# Fitting a helical minibinder to an MmcB-related protein

The surface this binder covers, on a DNA repair protein MmcB-related protein from Acuticoccus, is a patch of largely hydrophobic strands bordered by acidic loops. The target sequence may represent one domain of the protein.

Target: MPLLSVFDVAPMVDGRQSPSAIKVRRGAARLLRDLGFAVVPELTLADGRRADLVGIGVDGEVVIVEIKSSLADYRADDKWPSYKRACDRFFFASLPEVGDIFPADEGLIMTDGFDAALVREAVPQRLTATVRRAIHLRVAQTAARRLHELEDPQPQITVAV

Starting minibinder, 63 residues: MEALRRAARQYGHSMEEIAEPFPSREAFERTVREIVESESDPLRAFLRLMRAAGKEARRRARQ

A model of the two together, with the target as the first chain:
């Protein structure tokens, strides 16, 4: 039986995500991997908030991708600017049909869940070494814990017949 | 083509910019033709073209 992808099961923690959001997360994560980033979904940051996708480059660069599946989703979120303080580059990710509703100077990933592309580059904002190290440690601990859960999931207790 | 060019411009790209990482104008034009023949939605065609351009740029960077 194949292992479930962490990108498919991560929403179990806090509630349901829309089918559109699941597609966007999958496509954005695949793009980040193609670009050479290691990706962790739903990373809890020091302030308790959860970033949709966090990518770590081979050089330690931290990217955050926030998924917006609709205009209403974007309008309801007044917290996304704070994620920029936790990453070197910040991107929104959305479906093609959402259109370009995002600030013109923020990065943008477009995906339909199958294909994905960077359609606008992010303006870099360098983290301090101290903040970057803290995020790297948090990613490492989160990823290691989740890998263990995938390799050794809780056993299912079979009731005797 | 014209709807694809308009979609690209909507996101701040010219077709000349998108073509830059391709090995030749002919390779770019072949890719555009294949995408347009298989995808009727201009935004999805733009997505596919930007994906193809990104792959070409990465291929060039490894040479």
């Amino acid at each position: 039986m194949p292992l479930l992808s962490v990108f498919d099961v991560a929403p179990m923690v806090d509630g349901r995500q829309s089918p559109s959001a699941i597609k966007v997360r999958r496509g954005a994560a695949r793009l980040l991997r193609d670009l050479g980033f290691a990706v962790v979904p739903e990373l809890t940051l020091a302030d308790g908030r959860r970033a949709d996708l966090v990518g770590i480059g081979v050089d330690g660069e931290v990217v955050i991708v926030e998924i917006k599946s609709s205009l209403a989703d974007y309008r309801a979120d007044d917290k996304w600017p704070s994620y920029k303080r936790a990453c070197d580059r910040f991107f929104f990710a959305s479906l093609p049909e959402v259109g370009d509703i995002f600030p013109a100077d923020e990065g943008l990933i477009m995906t339909d869940g199958f294909d994905a592309a960077l359609v606008r580059e992010a303006v870099p904002q360098r983290l301090t070494a101290t903040v970057r190290r803290a995020i790297h440690l948090r990613v490492a601990q989160t990823a290691a814990r989740r890998l263990h859960e995938l390799e050794d999931p809780q056993p299912q207790i079979t009731v005797a017949v | 083509m014209e709807a694809l060019r308009r979609a690209a411009r909507q996101y701040g790209h010219s077709m000349e910019e998108i073509a830059e990482p391709f090995p030749s104008r002919e390779a770019f034009e072949r890719t555009v033709r294949e995408i347009v023949e298989s995808e009727s939605d201009p935004l999805r065609a733009f997505l596919r073209l930007m994906r193809a351009a990104g792959k070409e740029a990465r291929r060039r960077a490894r040479q």

The target's L108, M110, A116, A117 and V119 form the floor of the site, with P96, D100, D112 and D115 around the rim. The binder lays helix 4 across this floor and adds Y11 from helix 1 and H13 from the adjoining loop.

All structures and outcomes here are computed rather than measured, and real binding may differ. Each variant is made from, and compared with, the best design so far, which I call the template.

## Helix 4 over the strands

Variant L47→Q is predicted to be strongly affinity-lowering. The binder's L47 sits in the middle of the site, against the target's M110, T111, D112, D115, A116 and A117. With glutamine there, the binder cannot be placed reliably, so there are no new contacts to read. Burying a polar amide on this floor is probably costly.

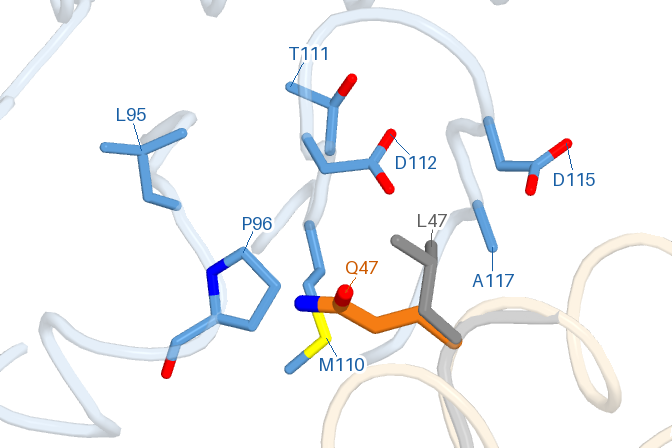
L47→Q laid onto the template's pose, with the old side chain gray, the new one orange and target residues, including M110, T111 and A117, blue. Dashes in these pictures mark polar contacts in a single prediction; the text counts only contacts that most of the models share.

M50→I, a turn further along, appears highly detrimental to modelled binding. Methionine rests on the target's V119, and isoleucine touches both V119 and A117, so lost contact is not the explanation. I suspect its shape: isoleucine branches at the β-carbon, putting rigid bulk beside the helix backbone where methionine is slim and flexible.

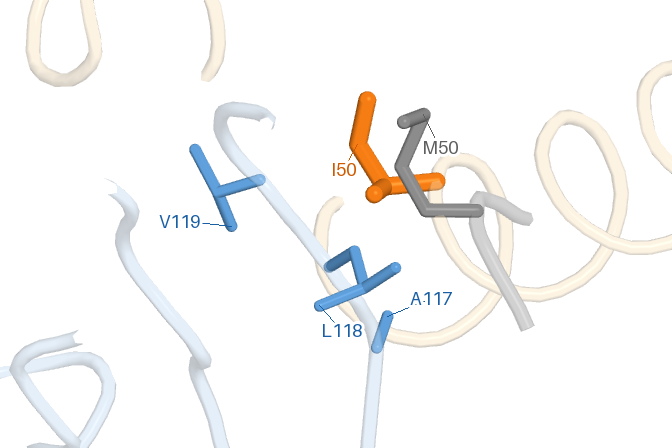
M50→I beside the target's A117, L118 and V119.

Predicted binding under M50→V is severely impaired. Valine meets the target's A117 but leaves V119, and a new hydrogen bond from the binder's R51 to the backbone of target A116 does not make up the difference. Valine is also β-branched, which supports the same reading.

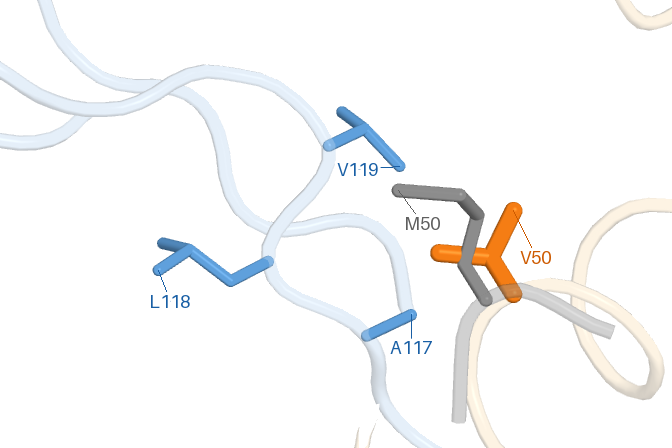
M50→V with the target's A117, L118 and V119.

The computed binding call for L47→R is a large loss. Leucine's broad seat on the strands gives way to a complex with no dependable arrangement. Arginine might seem a match for the target's D112 and D115, but this position also faces M110 and A117, where a long, charged side chain is probably hard to bury.

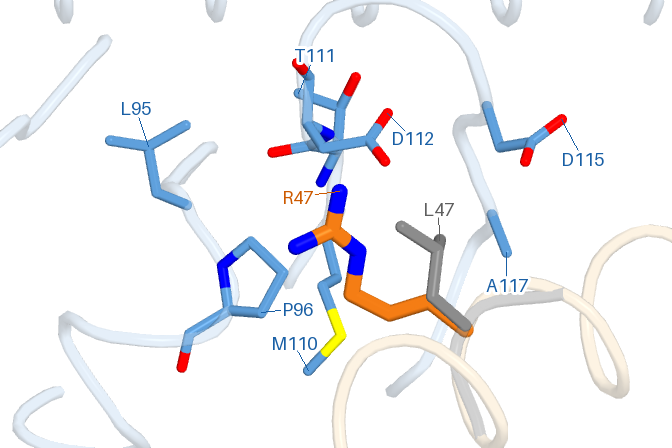
L47→R laid onto the template's pose, near the target's M110, D112, D115 and A117.

## The rim and the aromatic contacts

Modelling R44→N suggests much poorer binding. The binder's R44, on helix 4, forms a salt bridge with the target's D112, and with asparagine the docking becomes uncertain. Asparagine may simply be too short to offer the rim anything in exchange.

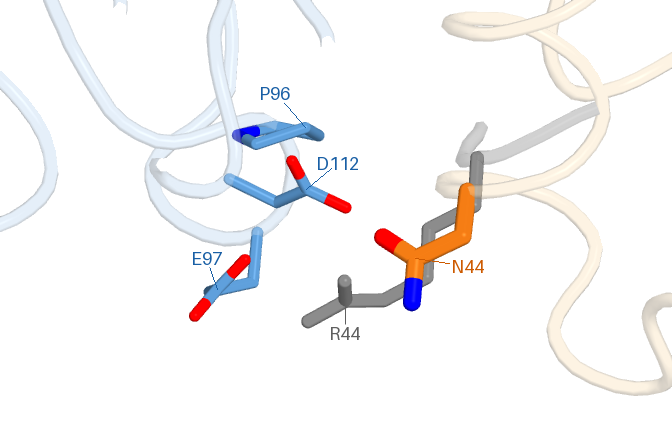
R44→N near the target's P96, E97 and D112.

Variant R44→K/F46→Y is predicted to lower affinity sharply. In the template, R44 pairs with the target's D112 while F46, on the same helix, lies on target M110 and V119. The variant has no trustworthy pose. Lysine keeps the charge and tyrosine keeps the ring, and this pair alone cannot tell us which change matters.

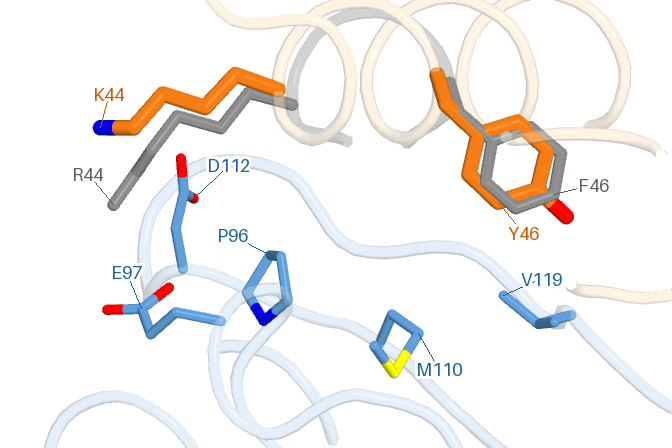
R44→K/F46→Y with the target's P96, E97, M110, D112 and V119.

Y11→R appears very damaging to predicted binding. From helix 1, the tyrosine lies against the target's D100, L108, M110 and V119, whereas the arginine variant finds no convincing placement. Any attraction to D100 seems a poor trade for a ring that covers hydrophobic surface.

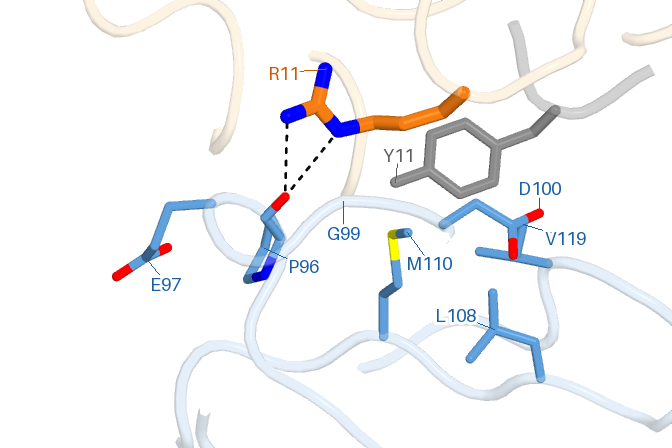
Y11→R among the target's D100, L108, M110 and V119.

Computed binding under M50→A is impaired, though less than with isoleucine or valine. Alanine only grazes the target's A117 and V119, giving up methionine's packing on V119. Its milder penalty suggests that a small, helix-friendly residue is easier to accommodate here than a β-branched one.

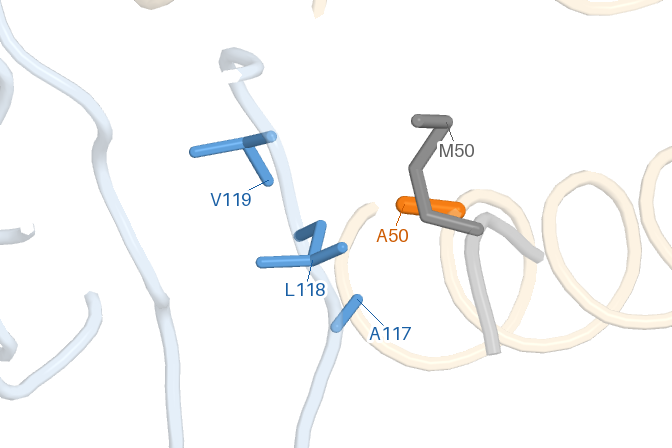
M50→A opposite the target's A117, L118 and V119.

The predicted binding call for Y11→L is a heavy loss. Leucine touches the target's G99 and M110 but lets go of D100, L108 and V119. The binder's F46 also loses its packing on M110 and V119, while its H13 settles against V119. Hydrophobicity alone seems insufficient, and the tyrosine ring may help seat F46 as well.

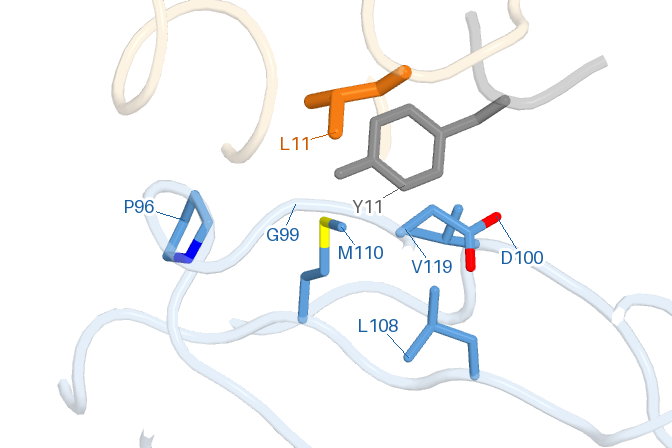
Y11→L with the target's G99, D100, L108, M110 and V119.

Modelling R51→E points to far weaker binding. The binder's R51, on helix 4, lies against the target's D115 and forms a salt bridge with it, and the glutamate variant cannot be docked with confidence. Placing a carboxylate beside an acidic loop probably turns attraction into repulsion.

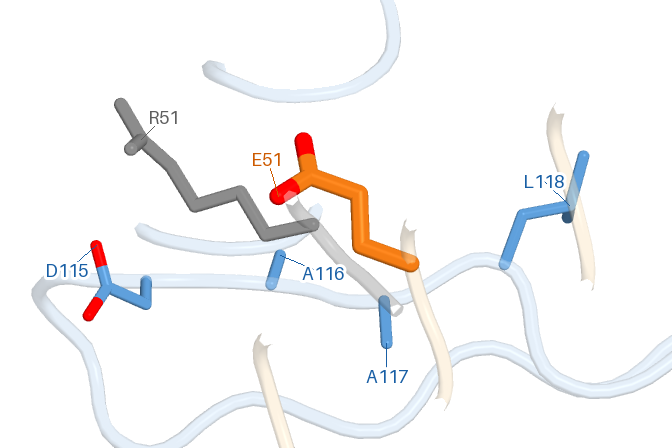
R51→E near the target's D115, A116, A117 and L118.

## The binder's N-terminus and helix 1

Variant M1→S is predicted to be affinity-enhancing. Neither methionine nor serine makes a lasting contact with the target from this terminal position, so the contacts do not explain the gain. Serine often caps the start of a helix, but that is only a possibility here. The edit is carried forward in the new template.

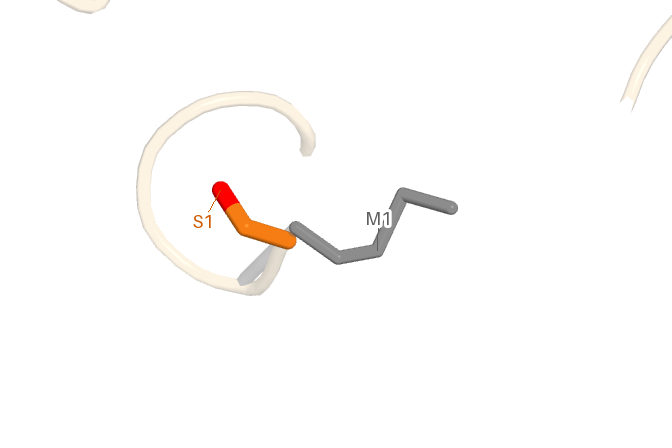
M1→S, with no target residue close enough to be drawn.

Y11→R, now on the S1 template, again appears highly detrimental to modelled binding. Here tyrosine contacts the target's G99, D100, L108 and M110 and hydrogen-bonds to the D100 backbone. Arginine keeps M110 and bonds to the backbone of target P96 instead. The binder's F46 loses M110, and its L47 trades A116 and A117 for P96, suggesting that the disturbance spreads across the hydrophobic center.

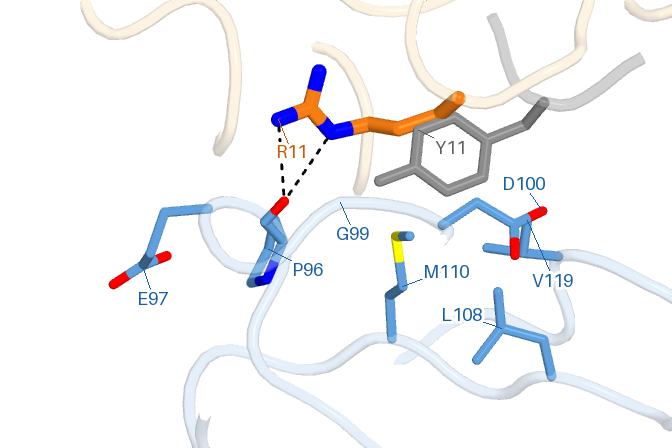
Y11→R with the target's P96, G99, D100, L108 and M110.

## Along the flanks of helix 4

Predicted binding under R48→Q is impaired. Both side chains only brush the target's D115, so direct contacts do not account for it. Removing a positive charge near the acidic rim may weaken a longer-range attraction.

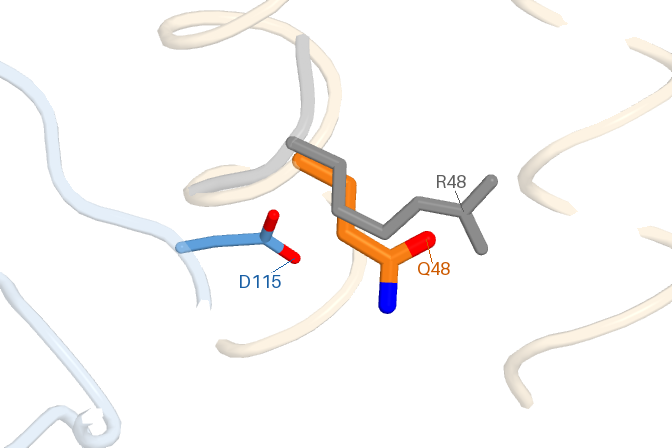
R48→Q beside the target's D115.

The computed binding call for F46→Y alone is a large loss. Phenylalanine covers the target's M110 and V119, while tyrosine keeps only M110. The binder's Y11 shifts its hydrogen bonding from the backbone of target D100 to those of P96 and G99, and binder H13 comes to rest on V119. The extra hydroxyl seems to fit poorly on this nonpolar patch, and it could be enough to explain the earlier R44→K/F46→Y result.

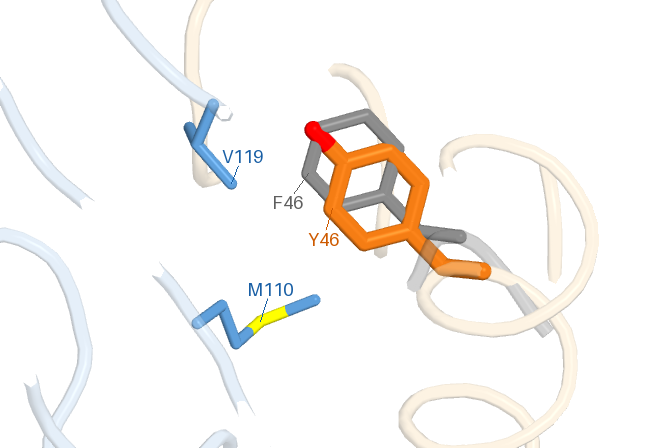
F46→Y against the target's M110 and V119.

Modelling R44→Y suggests better binding. Tyrosine gives up the salt bridge to the target's D112, but lies against P96, E97 and D112 and hydrogen-bonds to E97. Meanwhile the binder's R48 forms salt bridges with D112 and D115, although its L47 loses A117. Read alongside asparagine, this suggests that position 44 needs enough size to engage the rim, while a neighbor can supply the charge. Y44 joins S1 in the template.

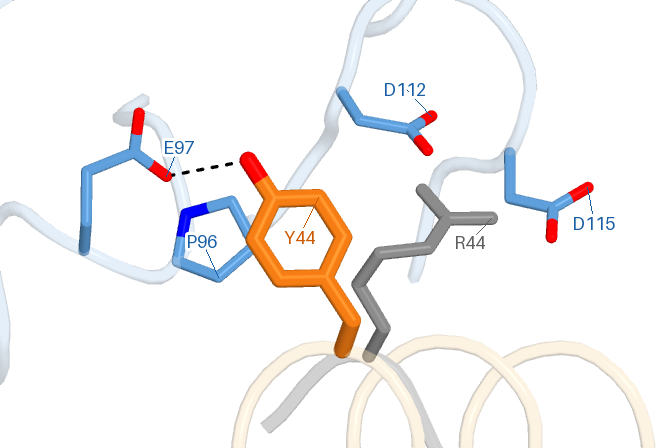
R44→Y with the target's P96, E97, D112 and D115.

Variant L43→V/R51→I is predicted to raise affinity. Valine keeps leucine's contact with the target's P96 and adds M110. Isoleucine gives up arginine's salt bridge but rests on target D115 and A116, while the binder's K55 takes over the pairing with D115 and its R58 reaches target D34. Some packing is lost: binder Y44 leaves D112, F46 leaves M110 and L47 leaves D115. Unlike glutamate, isoleucine brings no opposing electrostatics to the loop, which may be why it is tolerated. Neither edit is tested alone, so they share the credit, and both enter the template.

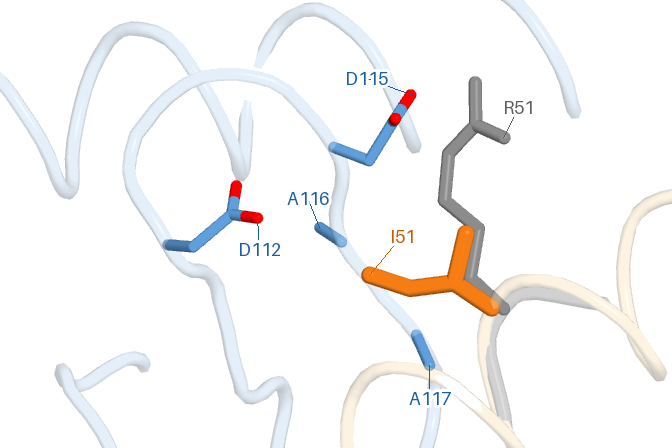
R51→I near the target's D112, D115, A116 and A117.

## Helix 1 beside the D100 loop

Q10→E appears roughly inconsequential for predicted binding. The binder's glutamine only skims the target's D100, and glutamate makes no persistent contact. The position is probably exposed enough for the new charge to stay clear of the aspartate. The template keeps Q10.

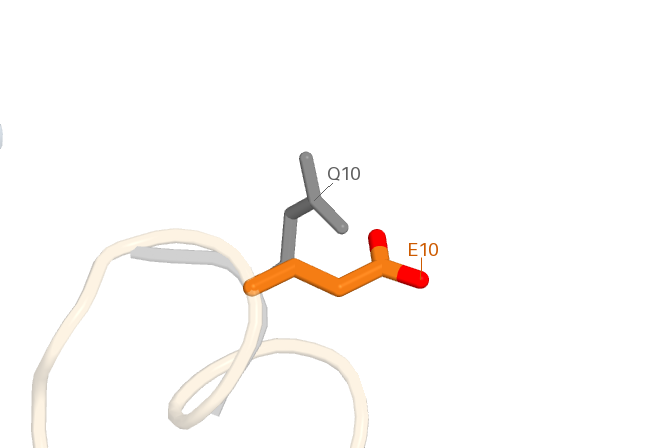
Q10→E with the old binder laid onto the new pose and no target residue close enough to be drawn.

## The whole interface

The best design carries M1→S/L43→V/R44→Y/R51→I. It is predicted to bind far better than the starting design, and its interface is modelled with confidence.

Final sequence: SEALRRAARQYGHSMEEIAEPFPSREAFERTVREIVESESDPVYAFLRLMIAAGKEARRRARQ

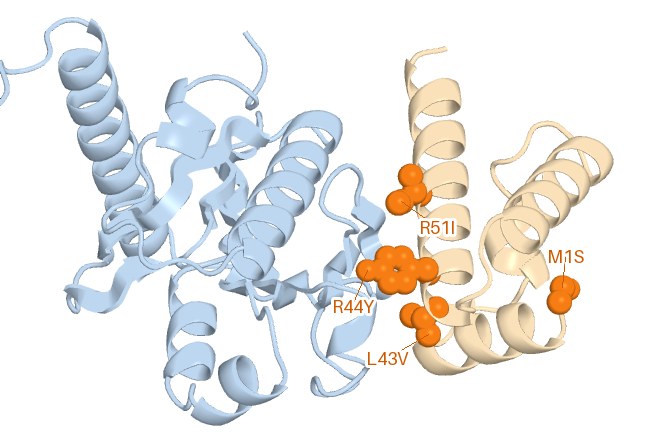
The whole final complex, with the target pale blue, the binder pale orange and side chains that differ from the start as orange spheres.

The predictions favor a hydrophobic center with closely specified shapes. The binder's L47 lies over the target's M110 and T111, while F46 and the unbranched M50 cover target V119, whose backbone hydrogen-bonds to binder H13. Position 11 favors tyrosine, which both covers target L108 and M110 and bonds to the D100 backbone. The changes to avoid are polar or charged residues at 47, β-branching or truncation at 50, a hydroxyl at 46, and leucine or arginine at 11.

At the rim, the predictions allow more choice. They favor tyrosine at binder position 44, against the target's P96 and E97, and V43 with I51 as a pair. An individual salt bridge seems replaceable when the new side chain packs well and a nearby basic residue, such as the binder's R48 or K55, can meet the target's D112 or D115. They disfavor a short asparagine at 44, exchanging R48 for glutamine, and an acidic side chain at 51 facing the target's D115.